# Minibinder variants against an archaeal metallopeptidase family protein

The target is a metallopeptidase family protein from Candidatus Bathyarchaeota archaeon, and the sequence shown may be one domain of it.

Target sequence: MIEHVNRSQEYIEMLDKSKDFQEIFSLVKKAVKKIVNETRVGLMLVLASLPEKIGAYHEIGSNSIVLNRRLLGAVIKSGKTFREINSYIFTILLHEYLHSLGHLDERQVQEISYKVTSNTLGENHPATKFVVNGLVDNQVSRFIDEHNDEMPKIIPDLEDTSQSYIH

Starting minibinder: SEEERREVREVAEVLVRAAARVDPDRLSGLHELTLLVTGPGLAGRMRLDQEVERDGRRVRVRVEAELTDREGRSRRIDPVEFELELQ

Nothing here was measured: every structure and every outcome is a computed prediction.

## Design 1: R45I

R45I is expected to leave the complex with the target about as stable as in the starting design. On the binder's second strand, R45 forms a salt bridge with target E106 and hydrogen bonds with target H95 and Q110. Isoleucine gives these up but still rests against H95 and E106, and it adds target H99. The new packing may offset the lost polar bonds. The starting design remains the current lead.

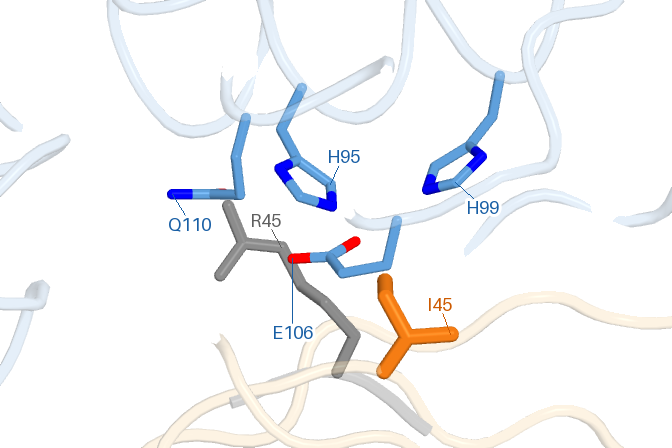
R45I beside target H95, H99, E106 and Q110, with the old side chain in gray, the new one in orange and target residues in blue. Throughout, dashed lines are the polar contacts of just the one model drawn; a bond that most other predictions lack is treated as absent in the text.

## Design 2: E32G

Predicted binding by the E32G variant trails that of the current lead. Binder E32, on the first strand, lies against target I60 and pairs with it backbone to backbone. The variant cannot be placed reliably, so its contacts are unknown. Glycine removes the side chain and frees the backbone, which may make the strand harder to hold in register. The edit is dropped.

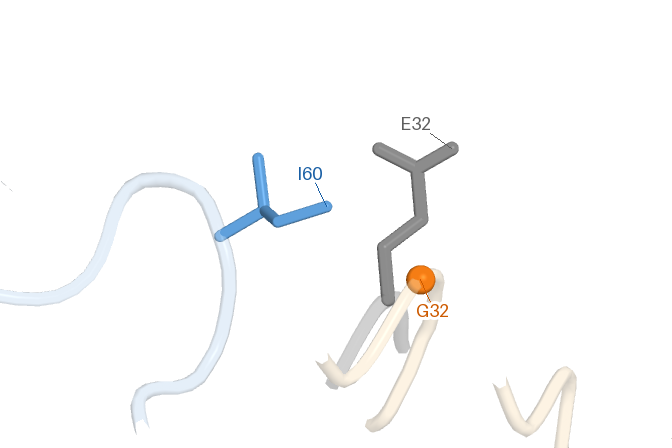
E32G beside target I60.

## Design 3: L42E

If the binder takes on L42E, its engagement with the target is predicted to be enhanced. L42 sits in a binder loop and makes no lasting contact, whereas glutamate forms a salt bridge with target K53. Binder R70 also gains a hydrogen bond to the backbone of target V132. Pairing an acid with the lysine is the simplest explanation for the gain, and this design becomes the current lead.

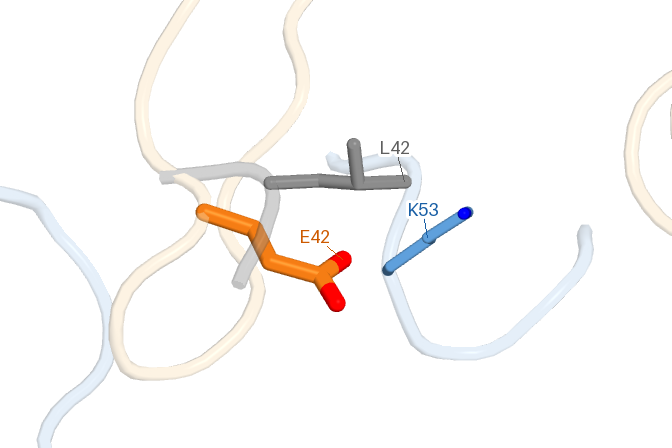
L42E beside target K53.

## Design 4: E32R + L36V

In the prediction, the E32R + L36V variant looks like a worse binder than the current lead. Both edits lie on the first strand. R32 keeps the backbone pairing and packing with target I60. V36 still pairs with target G55 and A56 and touches I92 and H95, but it loses target L135 while gaining contact with E96. Hydrogen bonds from binder T34 and R45 also rearrange.

The shorter valine may fill this site less well than leucine, although this design alone cannot separate the two edits. Neither is kept.

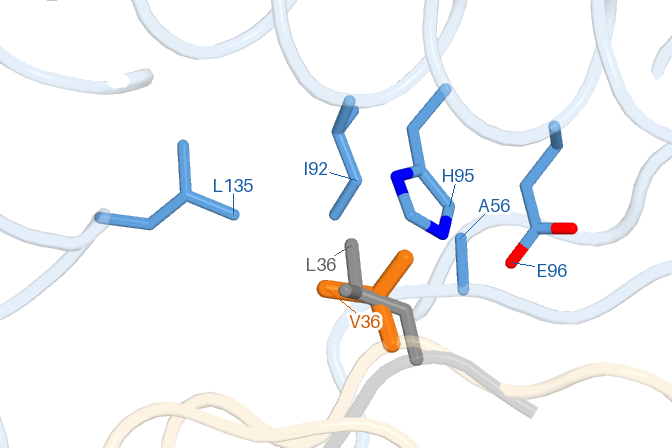
L36V among target A56, I92, H95, E96 and L135.

## Design 5: V14I

V14I is expected to leave the strength of the complex essentially unchanged. On the binder's first helix, V14 touches target L50, P51 and H147. Isoleucine retains L50 and P51 but loses H147, and binder L36 slips away from target L135. The extra carbon brings no evident advantage, so valine stays.

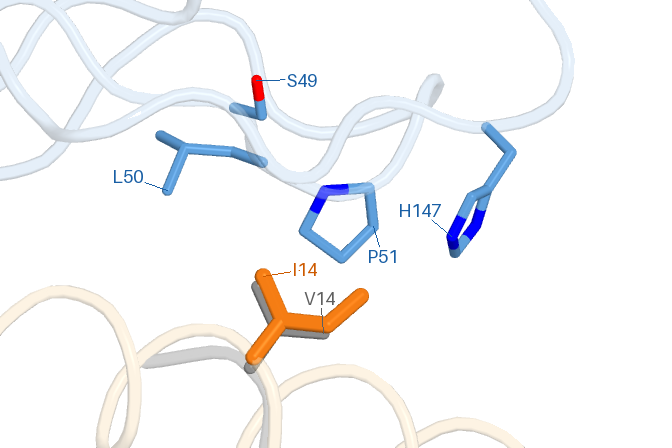
V14I near target S49, L50, P51 and H147.

## Design 6: A18V

Predicted binding by the A18V variant far surpasses that of the current lead. A18, also on the first helix, only grazes target P152. Valine packs against target A48, and binder E42 now lies against target K53 as well as pairing with its charge. The larger nonpolar side chain plausibly fills a gap between helix and target, though the contact changes are modest for so large a gain. A18V joins L42E in the current lead.

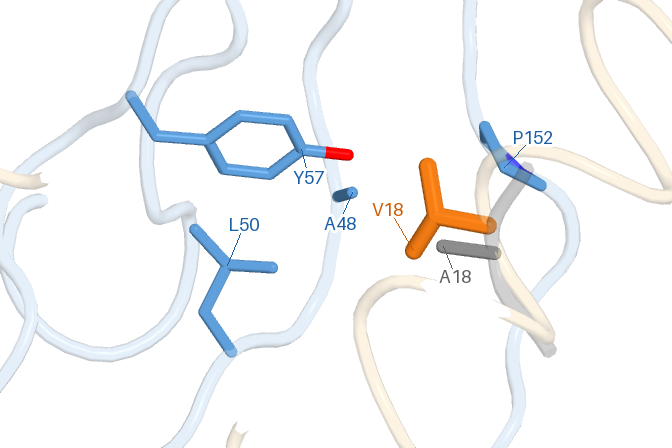
A18V among target A48, L50, Y57 and P152.

## Design 7: E32R

If the binder takes on E32R alone, its modelled engagement with the target is preserved. Arginine makes the same backbone pairing and packing with target I60 as glutamate, so charge seems to matter little here. This points to L36V as the likelier cause of the loss in design 4, although the binder has since acquired A18V. The current lead keeps E32.

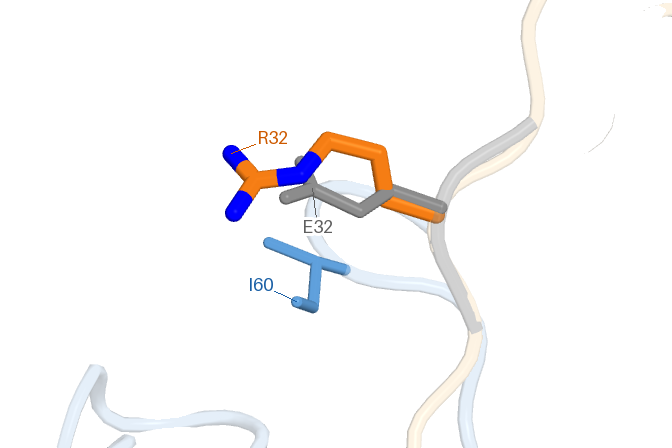
E32R beside target I60.

## Design 8: H31E

As modelled, the H31E variant looks like a poorer binder than the current lead. H31, on the first strand, rests against target E59 and forms a hydrogen bond with it. Glutamate keeps the contact but loses the bond and brings two negative charges together. Binder R26 gains a salt bridge with E59, apparently too little to compensate. H31 is retained.

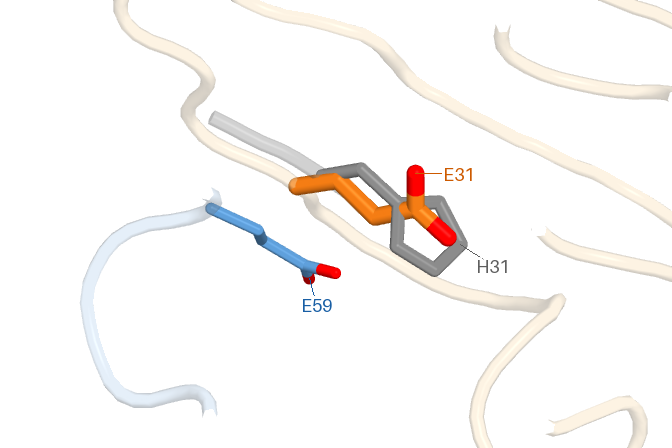
H31E beside target E59.

## Design 9: E13R + V37P

E13R + V37P is expected to strengthen the complex with the target. On the first helix, E13 has no stable partner, while arginine forms a salt bridge with target D149. On the first strand, V37 only brushes target K53 and I54, and proline is similarly peripheral, near target K53 and E106.

The binder also shifts on the target. Its E7 and E10 gain contact with target P51, and E10 with H147, while binder V11, V14 and L15 lose contact with target I54, P51 and Y57, respectively. The new charge pair, proline's restraint of the backbone or the altered seating could each contribute, so neither edit can be credited alone. Both are carried into the current lead.

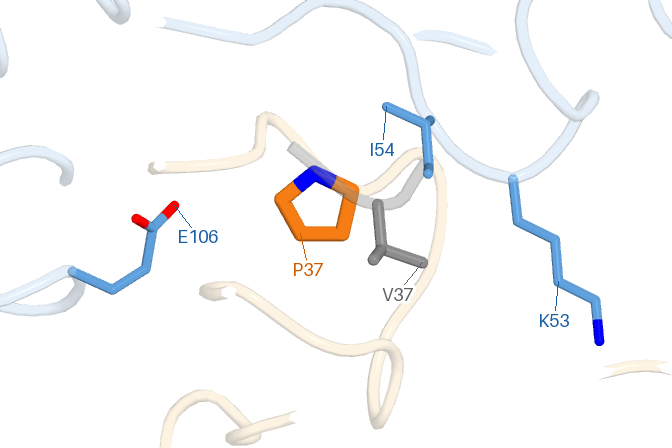
V37P near target K53, I54 and E106.

## Design 10: E7A + V11R

Computed binding by the E7A + V11R variant falls far behind that of the current lead. Both edits are on the first helix. Alanine loses E7's salt bridge with target K53 and its contact with P51. Arginine trades V11's contact with target P51 for one with I54. Binder E10 also parts from target H147, and binder V14 from target A48 and Y57.

Removing an acid and adding a bulky cation near K53 may unseat the helix, but the share of each edit is unresolved. Both are discarded.

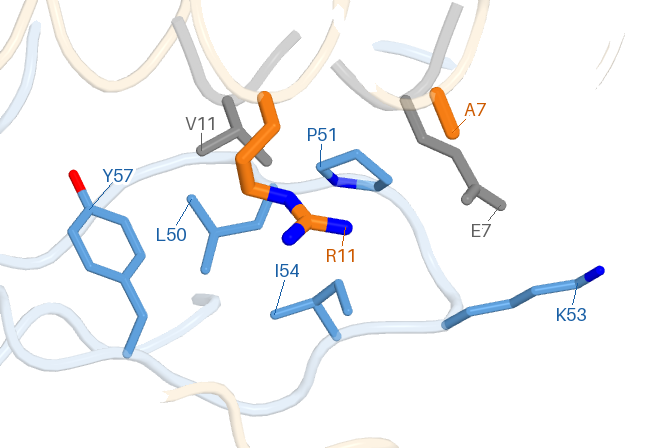
E7A + V11R near target L50, P51, K53, I54 and Y57.

## Design 11: V22I

If the binder takes on V22I, its engagement with the target is predicted to hold steady. Valine and isoleucine both pack against target M44 from the far end of the first helix. Either branched side chain seems sufficient for this nonpolar contact, and V22 stays.

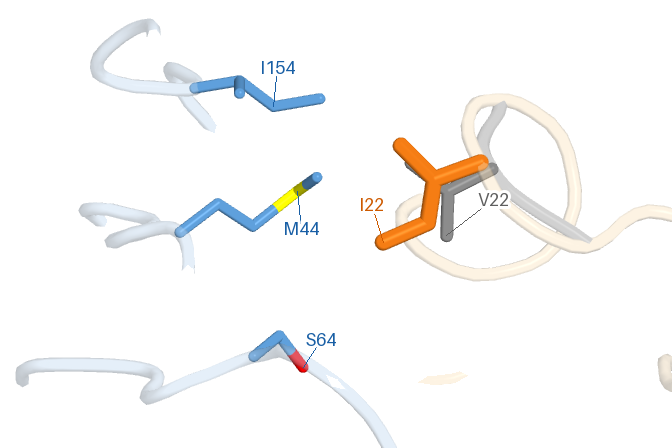
V22I near target M44, S64 and I154.

## Design 12: E3D

The E3D variant looks, in the model, like neither a better nor a worse binder than the current lead. Neither acid makes a persistent target contact from this early position in the first helix, which probably explains why shortening it matters so little. The edit is not kept.

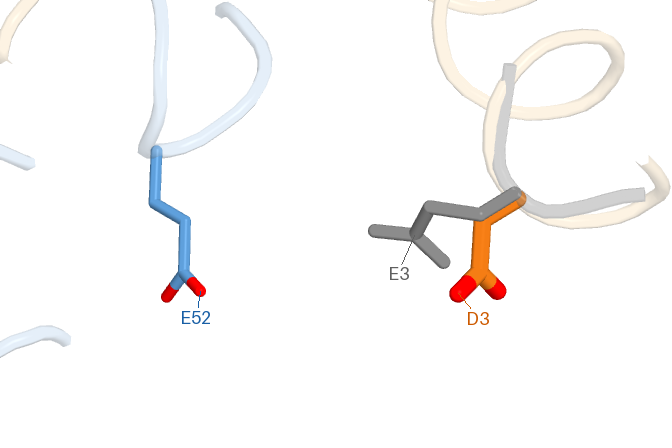
E3D with target E52.

## Design 13: E42Y

E42Y is expected to weaken the complex with the target. The loop glutamate's salt bridge and packing with target K53 give way to a tyrosine contact with target I54. The binder's helix also resettles: V14, L15 and V18 gain target P51, Y57 and A48, respectively, while E7 and E10 lose P51 and E10 loses H147.

Leucine and tyrosine have now both fared worse than glutamate at position 42, suggesting that negative charge matters more here than nonpolar surface. E42 stays.

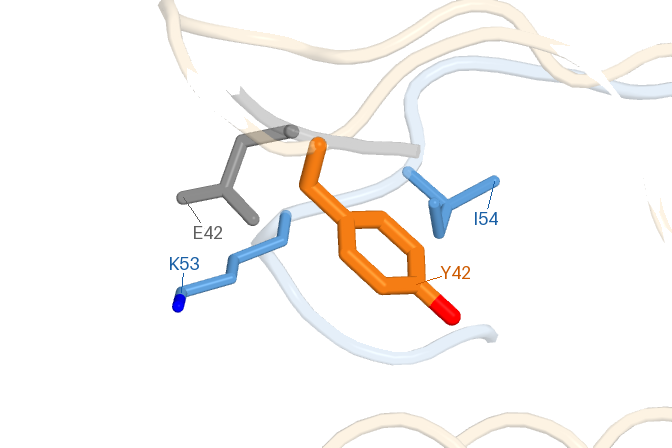
E42Y beside target K53 and I54.

## Design 14: V14I

Predicted binding by the V14I variant, now made in the shifted binder, resembles that of the current lead. Both residues touch target A48 and L50, but isoleucine exchanges target Y57 for P152, and binder R17 loses its salt bridge with target D149. As in design 5, the site appears to accommodate the larger residue without rewarding it. The current lead is unchanged.

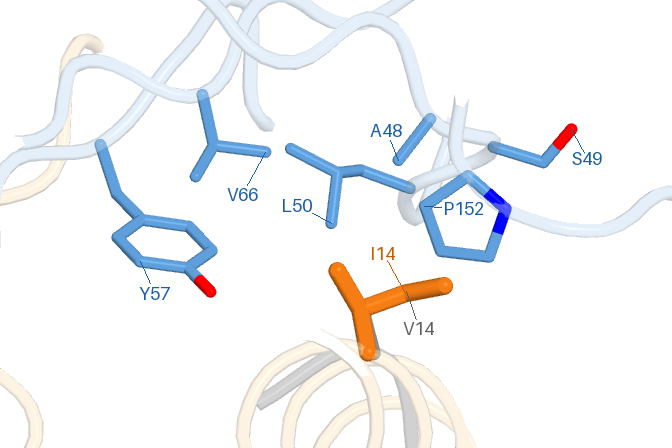
V14I among target A48, S49, L50, Y57, V66 and P152.

## Design 15: R13Y

If the binder takes on R13Y, its computed engagement with the target is preserved. Tyrosine replaces the salt bridge to target D149 with packing against that residue and a hydrogen bond to its backbone. Meanwhile binder R9 takes over from binder R17 in pairing with D149. These substitute contacts may explain why a positive charge at position 13 is dispensable. With no gain, R13 stays.

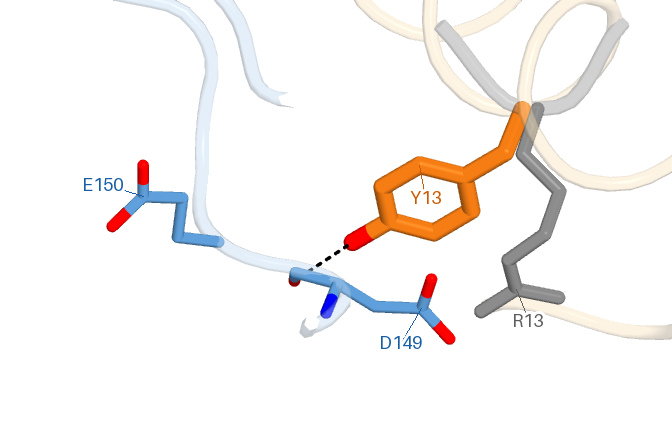
R13Y beside target D149 and E150.

## Design 16: L15F

The modelled L15F variant looks no stronger or weaker as a binder than the current lead. From the first helix, L15 makes only glancing contact with target Y57 and E59. Phenylalanine settles against E59, but binder V14 loses Y57. The two changes may cancel, and leucine is retained.

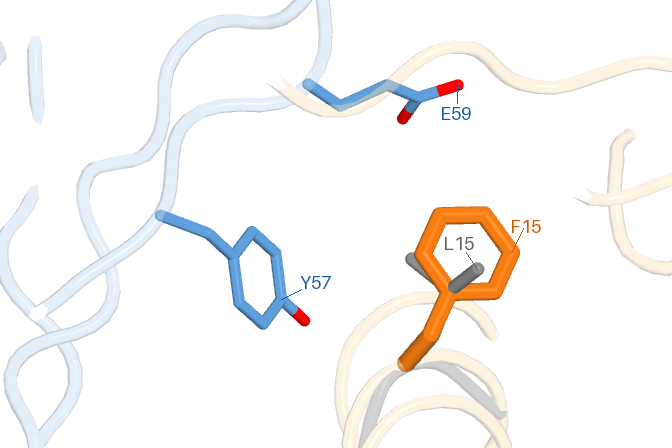
L15F beside target Y57 and E59.

## Design 17: E7D

E7D is expected to leave the complex about as strong as before. The shorter aspartate still touches target P51 from the first helix but no longer forms the salt bridge with target K53. That bridge therefore seems dispensable, at least while an acid remains here, and its loss alone is unlikely to explain design 10. The edit is not carried forward.

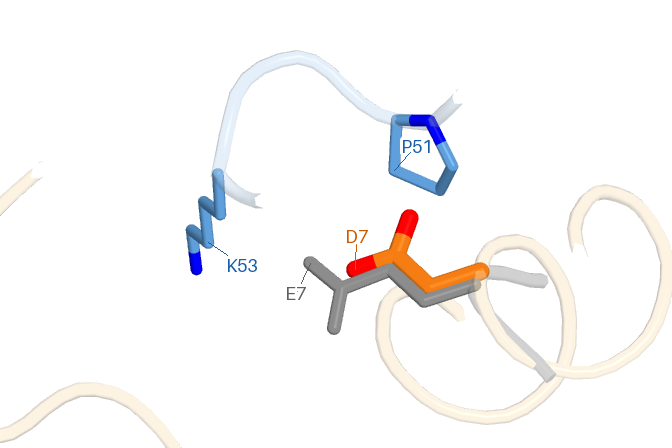
E7D beside target P51 and K53.

## The final design and what the target favors

The best design overall is design 9, which carries E13R + A18V + V37P + L42E. It is predicted to bind far better than the starting design, and its interface is modelled with confidence.

Final sequence: SEEERREVREVARVLVRVAARVDPDRLSGLHELTLLPTGPGEAGRMRLDQEVERDGRRVRVRVEAELTDREGRSRRIDPVEFELELQ

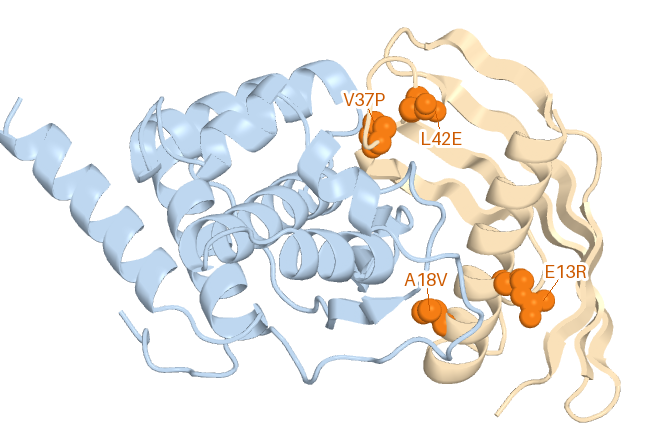
The whole final complex, with the target in pale blue, the binder in pale orange and the side chains of E13R + A18V + V37P + L42E as orange spheres.

The predictions favor a binder that pairs a strand with the target's strand from G55 to I60. Binder E32, T34 and L36 supply the backbone hydrogen bonds, and T38 extends them to target K53. Position 32 accepts either charge but fares poorly with glycine. Position 36 probably prefers leucine to valine against target I92, H95 and L135. At position 31, they favor a hydrogen bond partner for target E59, such as histidine, over an acid.

Along the binder's first helix, they favor nonpolar side chains at positions 14, 18 and 22, facing target M44, V46, A48, L50, Y57 and P152. Valine in place of alanine at 18 gives the largest predicted gain from a single edit, while more bulk at 14, 15 or 22 adds nothing. Position 13 can meet target D149 with either arginine or tyrosine. Proline at 37 is compatible with the interface, though its own contribution is unknown.

Around target P51 and K53, the predictions favor glutamate at binder position 42 and accept either acid at 7 alongside valine at 11. They disfavor leucine or tyrosine at 42 and, most strongly, removing the acid at 7 while placing arginine at 11.